The starting design is a nanobody that finds no settled position on its target, a DUF5678 domain-containing protein from unclassified Betaproteobacteria. All structures here are modelled, so every effect on binding is a prediction rather than a measurement.

Target sequence: MNPAQEAALGRLDASREMFFHEYPNQWIAVNANGTVRAAERFDLLARQPGVDPESFVFAFVRVGARA

Starting nanobody: QVQLVESGGGLVQAGGSLRLSCAASGNLSGNYVMGWYRQTPGSQRELVATIEASGGKIAGNTNYVDSVKGRFTISGDNAKNTVYLQMSSLKPEDTAVYYCNLLDPGAGIGVVSMYWGQGTQVTVSS

Structure prediction before any mutation:
Amino acid sequence: MNPAQEAALGRLDASREMFFHEYPNQWIAVNANGTVRAAERFDLLARQPGVDPESFVFAFVRVGARA
Amino acid sequence: QVQLVESGGGLVQAGGSLRLSCAASGNLSGNYVMGWYRQTPGSQRELVATIEASGGKIAGNTNYVDSVKGRFTISGDNAKNTVYLQMSSLKPEDTAVYYCNLLDPGAGIGVVSMYWGQGTQVTVSS
Repeated sequence: MNPAQEAALGRLDASREMFFHEYPNQWIAVNANGTVRAAERFDLLARQPGVDPESFVFAFVRVGARA
Repeated sequence: QVQLVESGGGLVQAGGSLRLSCAASGNLSGNYVMGWYRQTPGSQRELVATIEASGGKIAGNTNYVDSVKGRFTISGDNAKNTVYLQMSSLKPEDTAVYYCNLLDPGAGIGVVSMYWGQGTQVTVSS
């Protein structure tokens, strides 16, 4: 993971509660600047303009019947 | 850990065909996304195609970027944990390093484990 992605990871970790509230059961991409993109499918997320896999970290916000 | 090994790249004339393979090994969850990206020098990696795996089977939804629809097909072989990209009607614009990718979201919200292969060069001559 490069430095930009490590910074993006820090931002993702800092905002976990917000992501559970705003993007339940969605894929998200976060960069070092705090830009957030989201979609229900990874391919829809990955093709959004500016979503560079070398500067963004990806997560899936799993909520609900997980337990 | 997961390892991805690509193969099948090479030099081909415009209008020709190639099949890329990506064998996945290691500790995989039951749900993940595999796909192919490509990259030319000086540009970002560009998504080409994805295929979903569910219940340990690489047989879910497939999706393609518009520039390859009708020419490329992504598919899986569950027995070999291998994903293929069948490329047909190749154009010089398809020249790139092709990277296999795997995203394993695991359980709960957390960093998706993202794995890349080393890349395989595809060169389409006119």

Numbering runs sequentially along each chain, not by an antibody scheme. Changes are always to the binder, and each trial is compared with the parent, the best design so far.

## Trial 1

CDR3, which has no defined contacts yet, takes G to E at position 106, G to L at 108 and I to W at 109. The design ranks about level, so the parent stays. W109 lies against target L12, R16, F20 and V61, while the other two find no lasting partner. Covering this largely hydrophobic patch appears insufficient here.

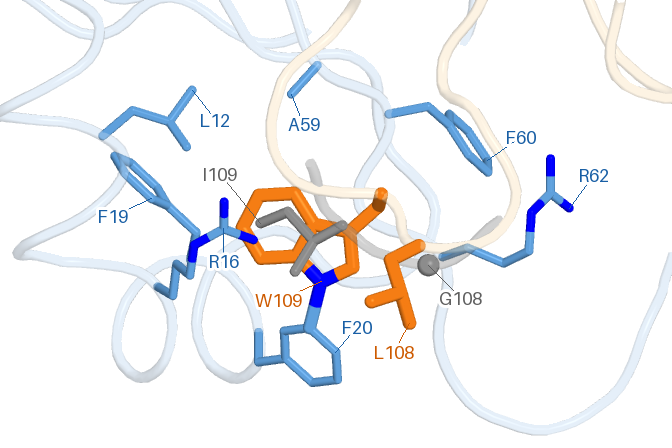
Changes at 108 and 109 near target L12, R16 and F20, with old side chains gray, new ones orange and target residues blue. These views use one predicted model apiece and draw its polar contacts as dashes; the text counts only contacts that most of the models share.

## Trial 2

The changes are V to K at position 33 in CDR1, and L to W at 103 and G to D at 110 in CDR3, all without known partners. The design ranks worse and is dropped. It remains unplaced, leaving no contacts to explain why.

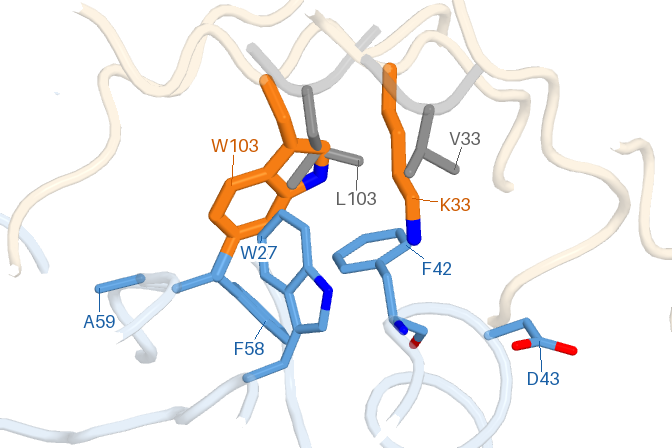
Changes at 33 and 103 near target W27, F42 and F58.

## Trial 3

Each loop of the unplaced parent changes: V to M at position 33, E to S at 52 in CDR2, and G to Q at 108. The prediction hardly moves, and the parent stays. No reliable pose emerges.

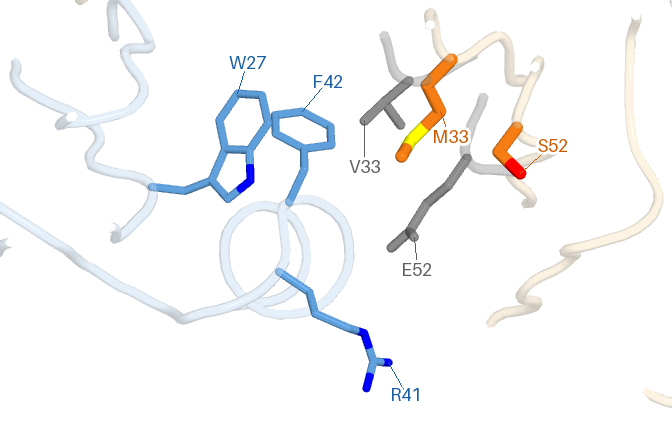
Changes at 33 and 52 near target W27, R41 and F42.

## Trial 4

Again without prior contacts, E goes to D at position 52, P to R at 105 and G to A at 110. The result is roughly a tie, and nothing is kept. R105 rests on target W27 and F60 but sits near target R62, where repulsion may offset the packing. A110 only grazes the target, and D52 has no steady partner.

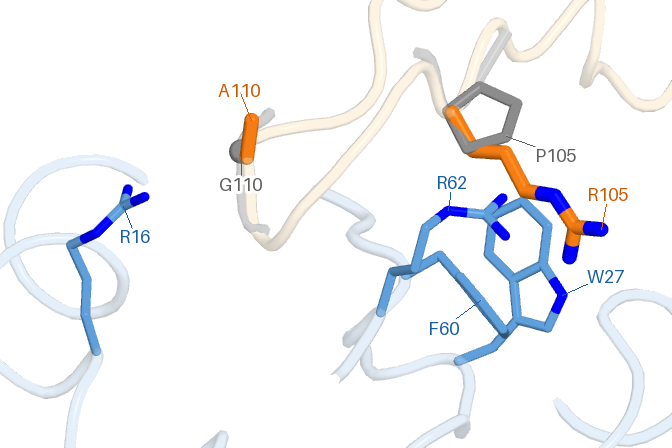
Changes at 105 and 110 near target W27, F60 and R62.

## Trial 5

Next come E to Y at position 52, G to Y at 108 and I to L at 109, none with an established contact. The design ranks much like the parent, which stays. The added aromatic rings do not settle the binder.

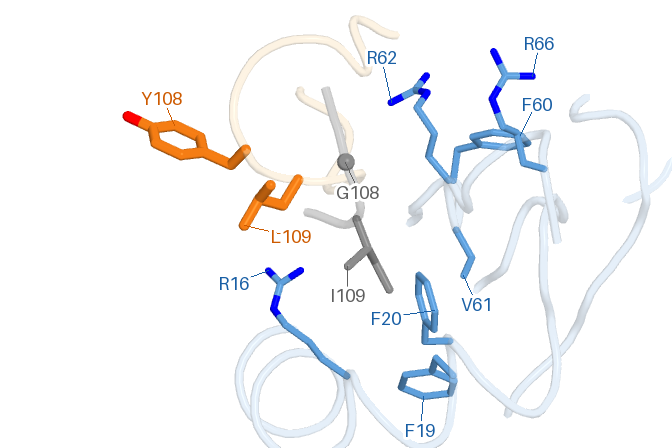
Changes at 108 and 109 near target R16, F20 and R62.

## Trial 6

The still unplaced CDR3 takes G to E at position 108 and V to I at 111. The prediction is essentially unchanged, and neither is kept. The pose stays uncertain.

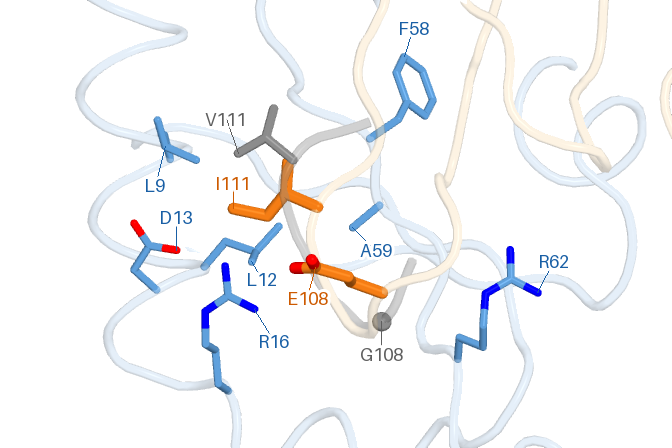
Changes at 108 and 111 near target L9, L12 and R16.

## Trial 7

L goes to Q at position 103, G to I at 108 and G to S at 110, all lacking defined partners. This design comes out behind in the prediction and is discarded. Without a dependable pose, the cause is unclear.

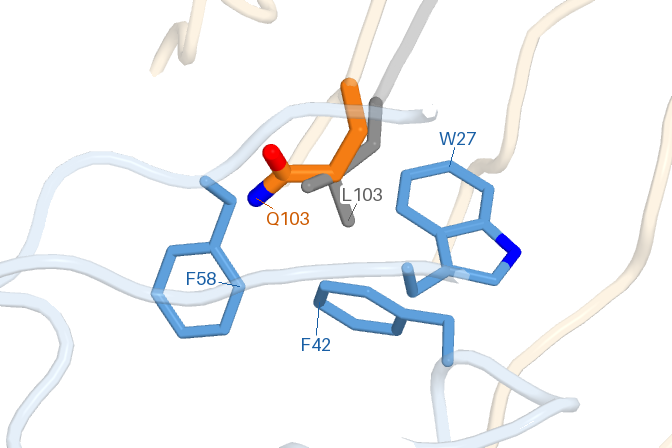
The change at 103 near target W27, F42 and F58.

## Trial 8

The changes are P to L at position 105 and I to M at 109, neither previously placed. The modelled interface improves, and this becomes the parent. L105 packs against target W27, while M109 brushes target R16, F60 and R62. Leucine offers the indole an uncharged partner, and losing proline may free the loop, though neither change is tested alone.

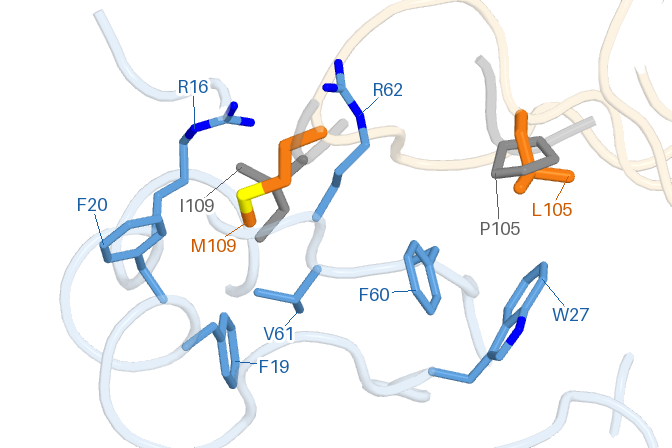
Changes at 105 and 109 near target R16, W27 and F60.

## Trial 9

G goes to E at position 108, V to I at 111 and V to A at 112. In the parent, G108 grazes target R62, V111 meets target L9 and L12, and V112 lies on target W27 and F58, with a backbone hydrogen bond to F58.

The design ranks better, and all three carry forward. I111 additionally reaches target A59, A112 keeps the bond and packing with F58, and E108 has no steady partner. The first two changes made no difference in trial 6, so the gain may require A112 or the newly settled loop.

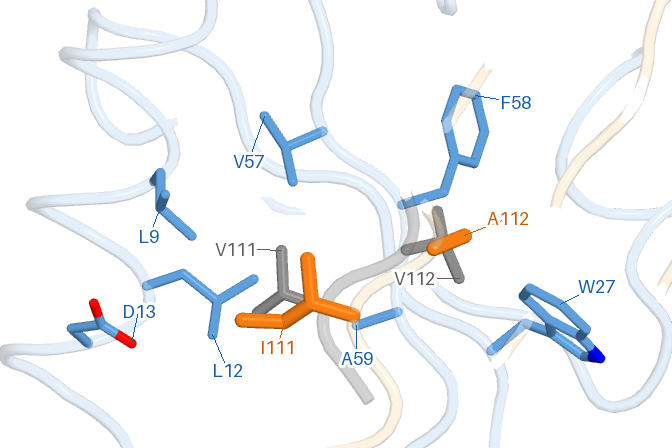
Changes at 111 and 112 near target L9, L12 and F58.

## Trial 10

The changes are L to M at position 103, G to R at 110 and I to T at 111. L103 sits on target F42 and F58, G110 pairs its backbone with target F60, and I111 contacts target L9, L12 and A59.

The modelled interface deteriorates sharply, and the parent stays. The pose is lost, perhaps because two hydrophobic anchors change while a positive charge arrives near the target's arginines.

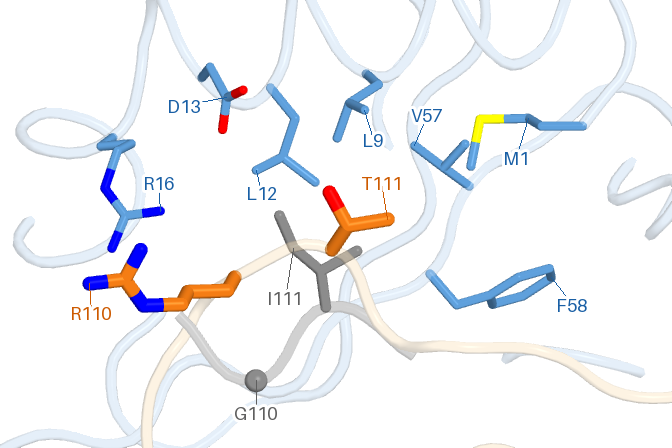
Changes at 110 and 111 near target L9, L12 and R16.

## Trial 11

M goes to F at position 109, which leans on target R16, and I to P at 111, which meets target L9, L12 and A59. The two designs rank about equally, so the parent stays.

F109 spreads over target L12, R16, F20, I28 and the A59 to V61 strand. P111 retains only L12, and binder G110 loses its backbone bond to target F60. Broader packing plausibly offsets the poorer strand pairing.

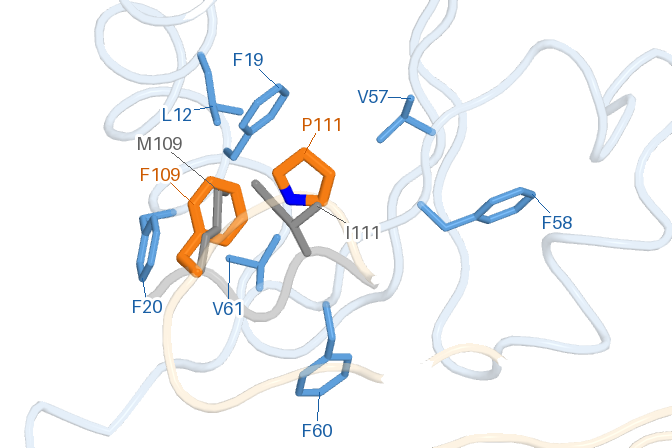
Changes at 109 and 111 near target L12, F20 and F60.

## Trial 12

This trial combines V to I at position 33, I to F at 58 in CDR2, D to E at 104 and G to M at 110. V33 touches target W27, G110 bonds to the backbone of target F60, and the other two have no steady contacts.

It comes out ahead in the prediction and becomes the parent. I33 spans target W27 and F42, while binder L103 trades target F58 for W27. M110 only skims target A59 and F60, and binder F58 and E104 remain unengaged. Fuller packing around the target's aromatic rings is a possible reason.

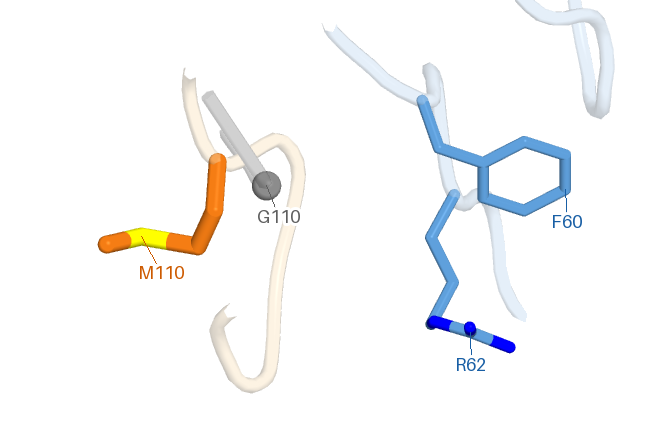
The change at 110 near target F60 and R62.

## Trial 13

L goes to W at position 103, I to Y at 111 and M to L at 114. The old residues cover target W27 and F42, L9 and L12, and F58, respectively. The design ranks far worse and is dropped. It has no reliable pose, suggesting that the bulky rings may not fit.

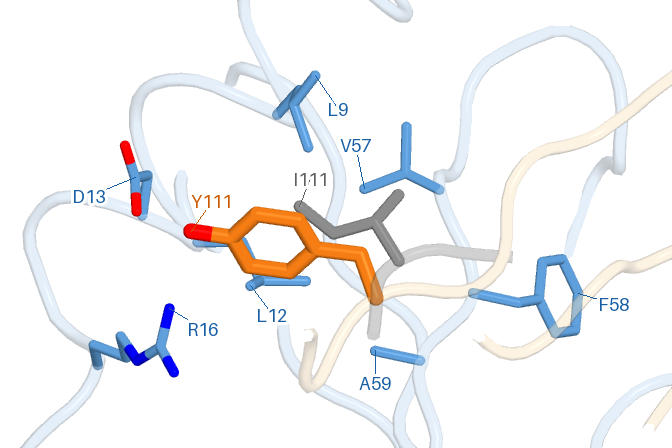
The change at 111 near target L9, L12 and A59.

## Trial 14

The changes are I to V at position 33, T to I at 50 in CDR2, L to I at 105 and I to M at 111. I33 and L105 share target W27, I33 and T50 share target F42, and I111 meets target L9 and L12.

The prediction puts this far behind the parent, which stays. V33 loses W27 and M111 loses L12, although I50 adds target D43 and binder M110 gains packing. Framework Q44 and N63 lose hydrogen bonds to target V51 and R41. Together, these modest swaps seem to shift the whole binder.

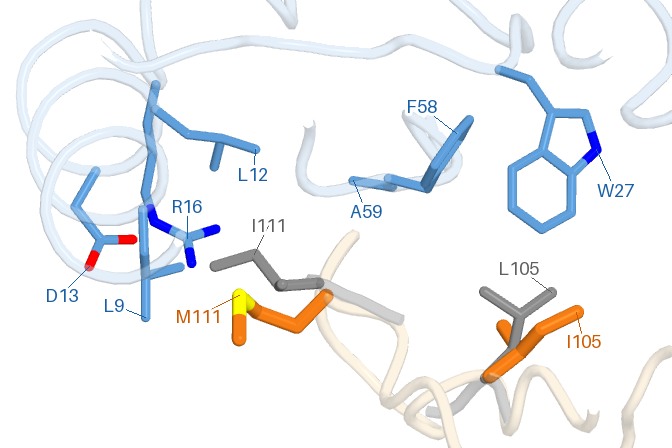
Changes at 105 and 111 near target L9, L12 and W27.

## Trial 15

L goes to F at position 105, which rests on target W27, and A to V at 107, which grazes target R62. The ranking barely shifts, and neither is kept. F105 holds W27, and V107 gains a backbone hydrogen bond to R62 and packing on target R66. Binder I33, T50 and A112 each lose packing, which may cancel the gains.

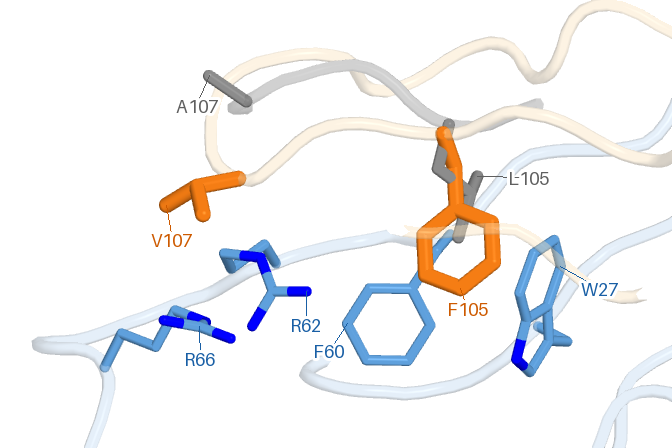
Changes at 105 and 107 near target W27, R62 and R66.

## Trial 16

L goes to N at position 103, M to F at 110 and I to E at 111. L103 covers target W27 and F42, M110 skims target A59 and F60, and I111 contacts target L9 and L12.

The modelled interface deteriorates greatly, so the parent stays. F110 packs widely around target F19 and F20, but N103 loses W27, E111 leaves both leucines, and binder A112 loses its backbone bond to target F58. Polar groups probably suit these hydrophobic sites poorly.

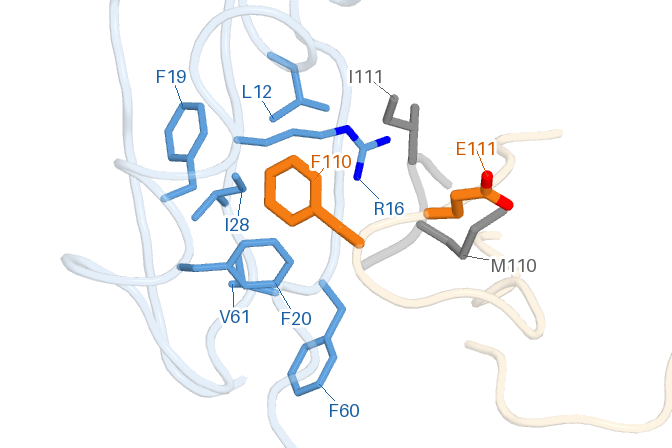
Changes at 110 and 111 near target L12, F19 and F20.

## Trial 17

The changes are A to G at position 107, lightly touching target R62, and M to P at 114, resting on target F58. The design ranks better and becomes the parent.

G107 still grazes R62, P114 meets target M1, and binder M110 gains packing on R62. Several contacts vanish, including binder L103 with target W27 and binder I111 with target L12. Contacts do not clearly explain the gain, though proline may stiffen the loop's base.

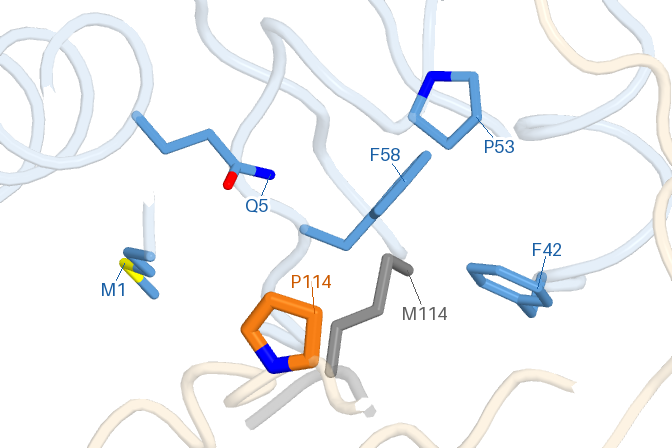
The change at 114 near target M1 and F58.

## Trial 18

E goes to S at position 108, I to S at 111 and A to L at 112. E108 now forms a salt bridge with target R16 and lies on target F20, I111 touches target L9, and A112 packs and pairs backbones with target F58.

The design falls far behind in the prediction and is discarded. All three new residues make only glancing contact. Serine supplies neither charge nor much hydrophobic surface, and leucine may crowd the strand.

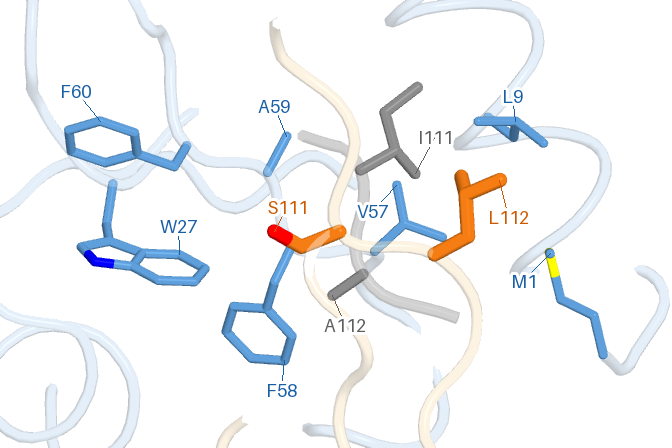
Changes at 111 and 112 near target L9, F58 and A59.

## Trial 19

The same positions, facing target R16 and F20, L9, and F58, take E to Q at 108, I to D at 111 and A to R at 112. This ranks far worse, and the parent stays. No dependable pose remains, plausibly because the salt bridge is removed while charges land on hydrophobic surface.

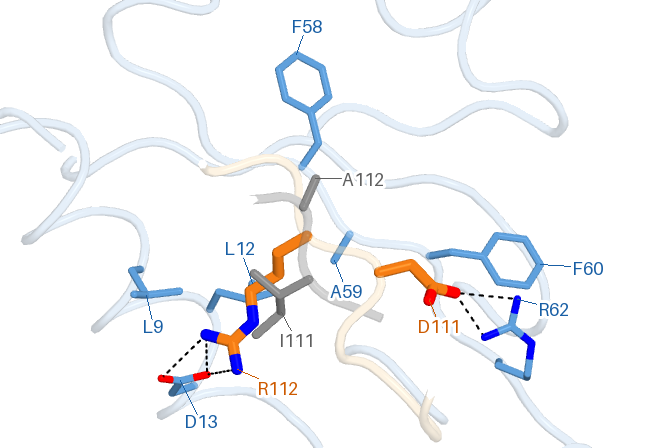
Changes at 111 and 112 near target L9, L12 and F58.

## What the target wants

The best design comes from trial 17 and accumulates the changes of trials 8, 9, 12 and 17. It ranks far better than the start, with a confidently predicted interface.

Final nanobody: QVQLVESGGGLVQAGGSLRLSCAASGNLSGNYIMGWYRQTPGSQRELVATIEASGGKFAGNTNYVDSVKGRFTISGDNAKNTVYLQMSSLKPEDTAVYYCNLLELGGEMMIASPYWGQGTQVTVSS

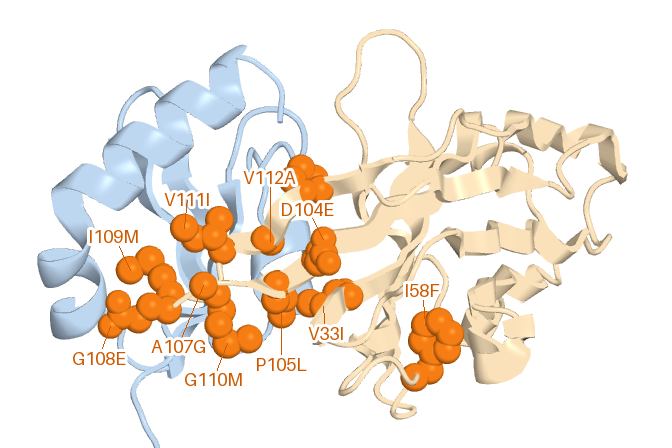
The final complex, with the target pale blue, the binder pale orange and side chains that differ from the start as orange spheres.

The predictions favor a CDR3 that runs along the target's strand, with backbone bonds from binder M110 and A112 to target F60 and F58. Around it, they favor medium aliphatic side chains: I33, L103 and L105 on target W27 and F42, M109 in the patch around target L12 and F20, and I111 on target L9. Position 112 is best kept small, and P114 meets target M1.

Complementary charges line the edges, pairing binder E108, R45 and D66 with target R16, E54 and R47, respectively. Framework Y37 and W116 rest on target P53, and Q44 bonds to the backbone of target V51.

The predictions argue against replacing L103, putting polar or bulky residues at 111, or enlarging 112, although these changes were always tested alongside others. Aromatics at 109 or 110 add contact, but no design carrying one comes out ahead.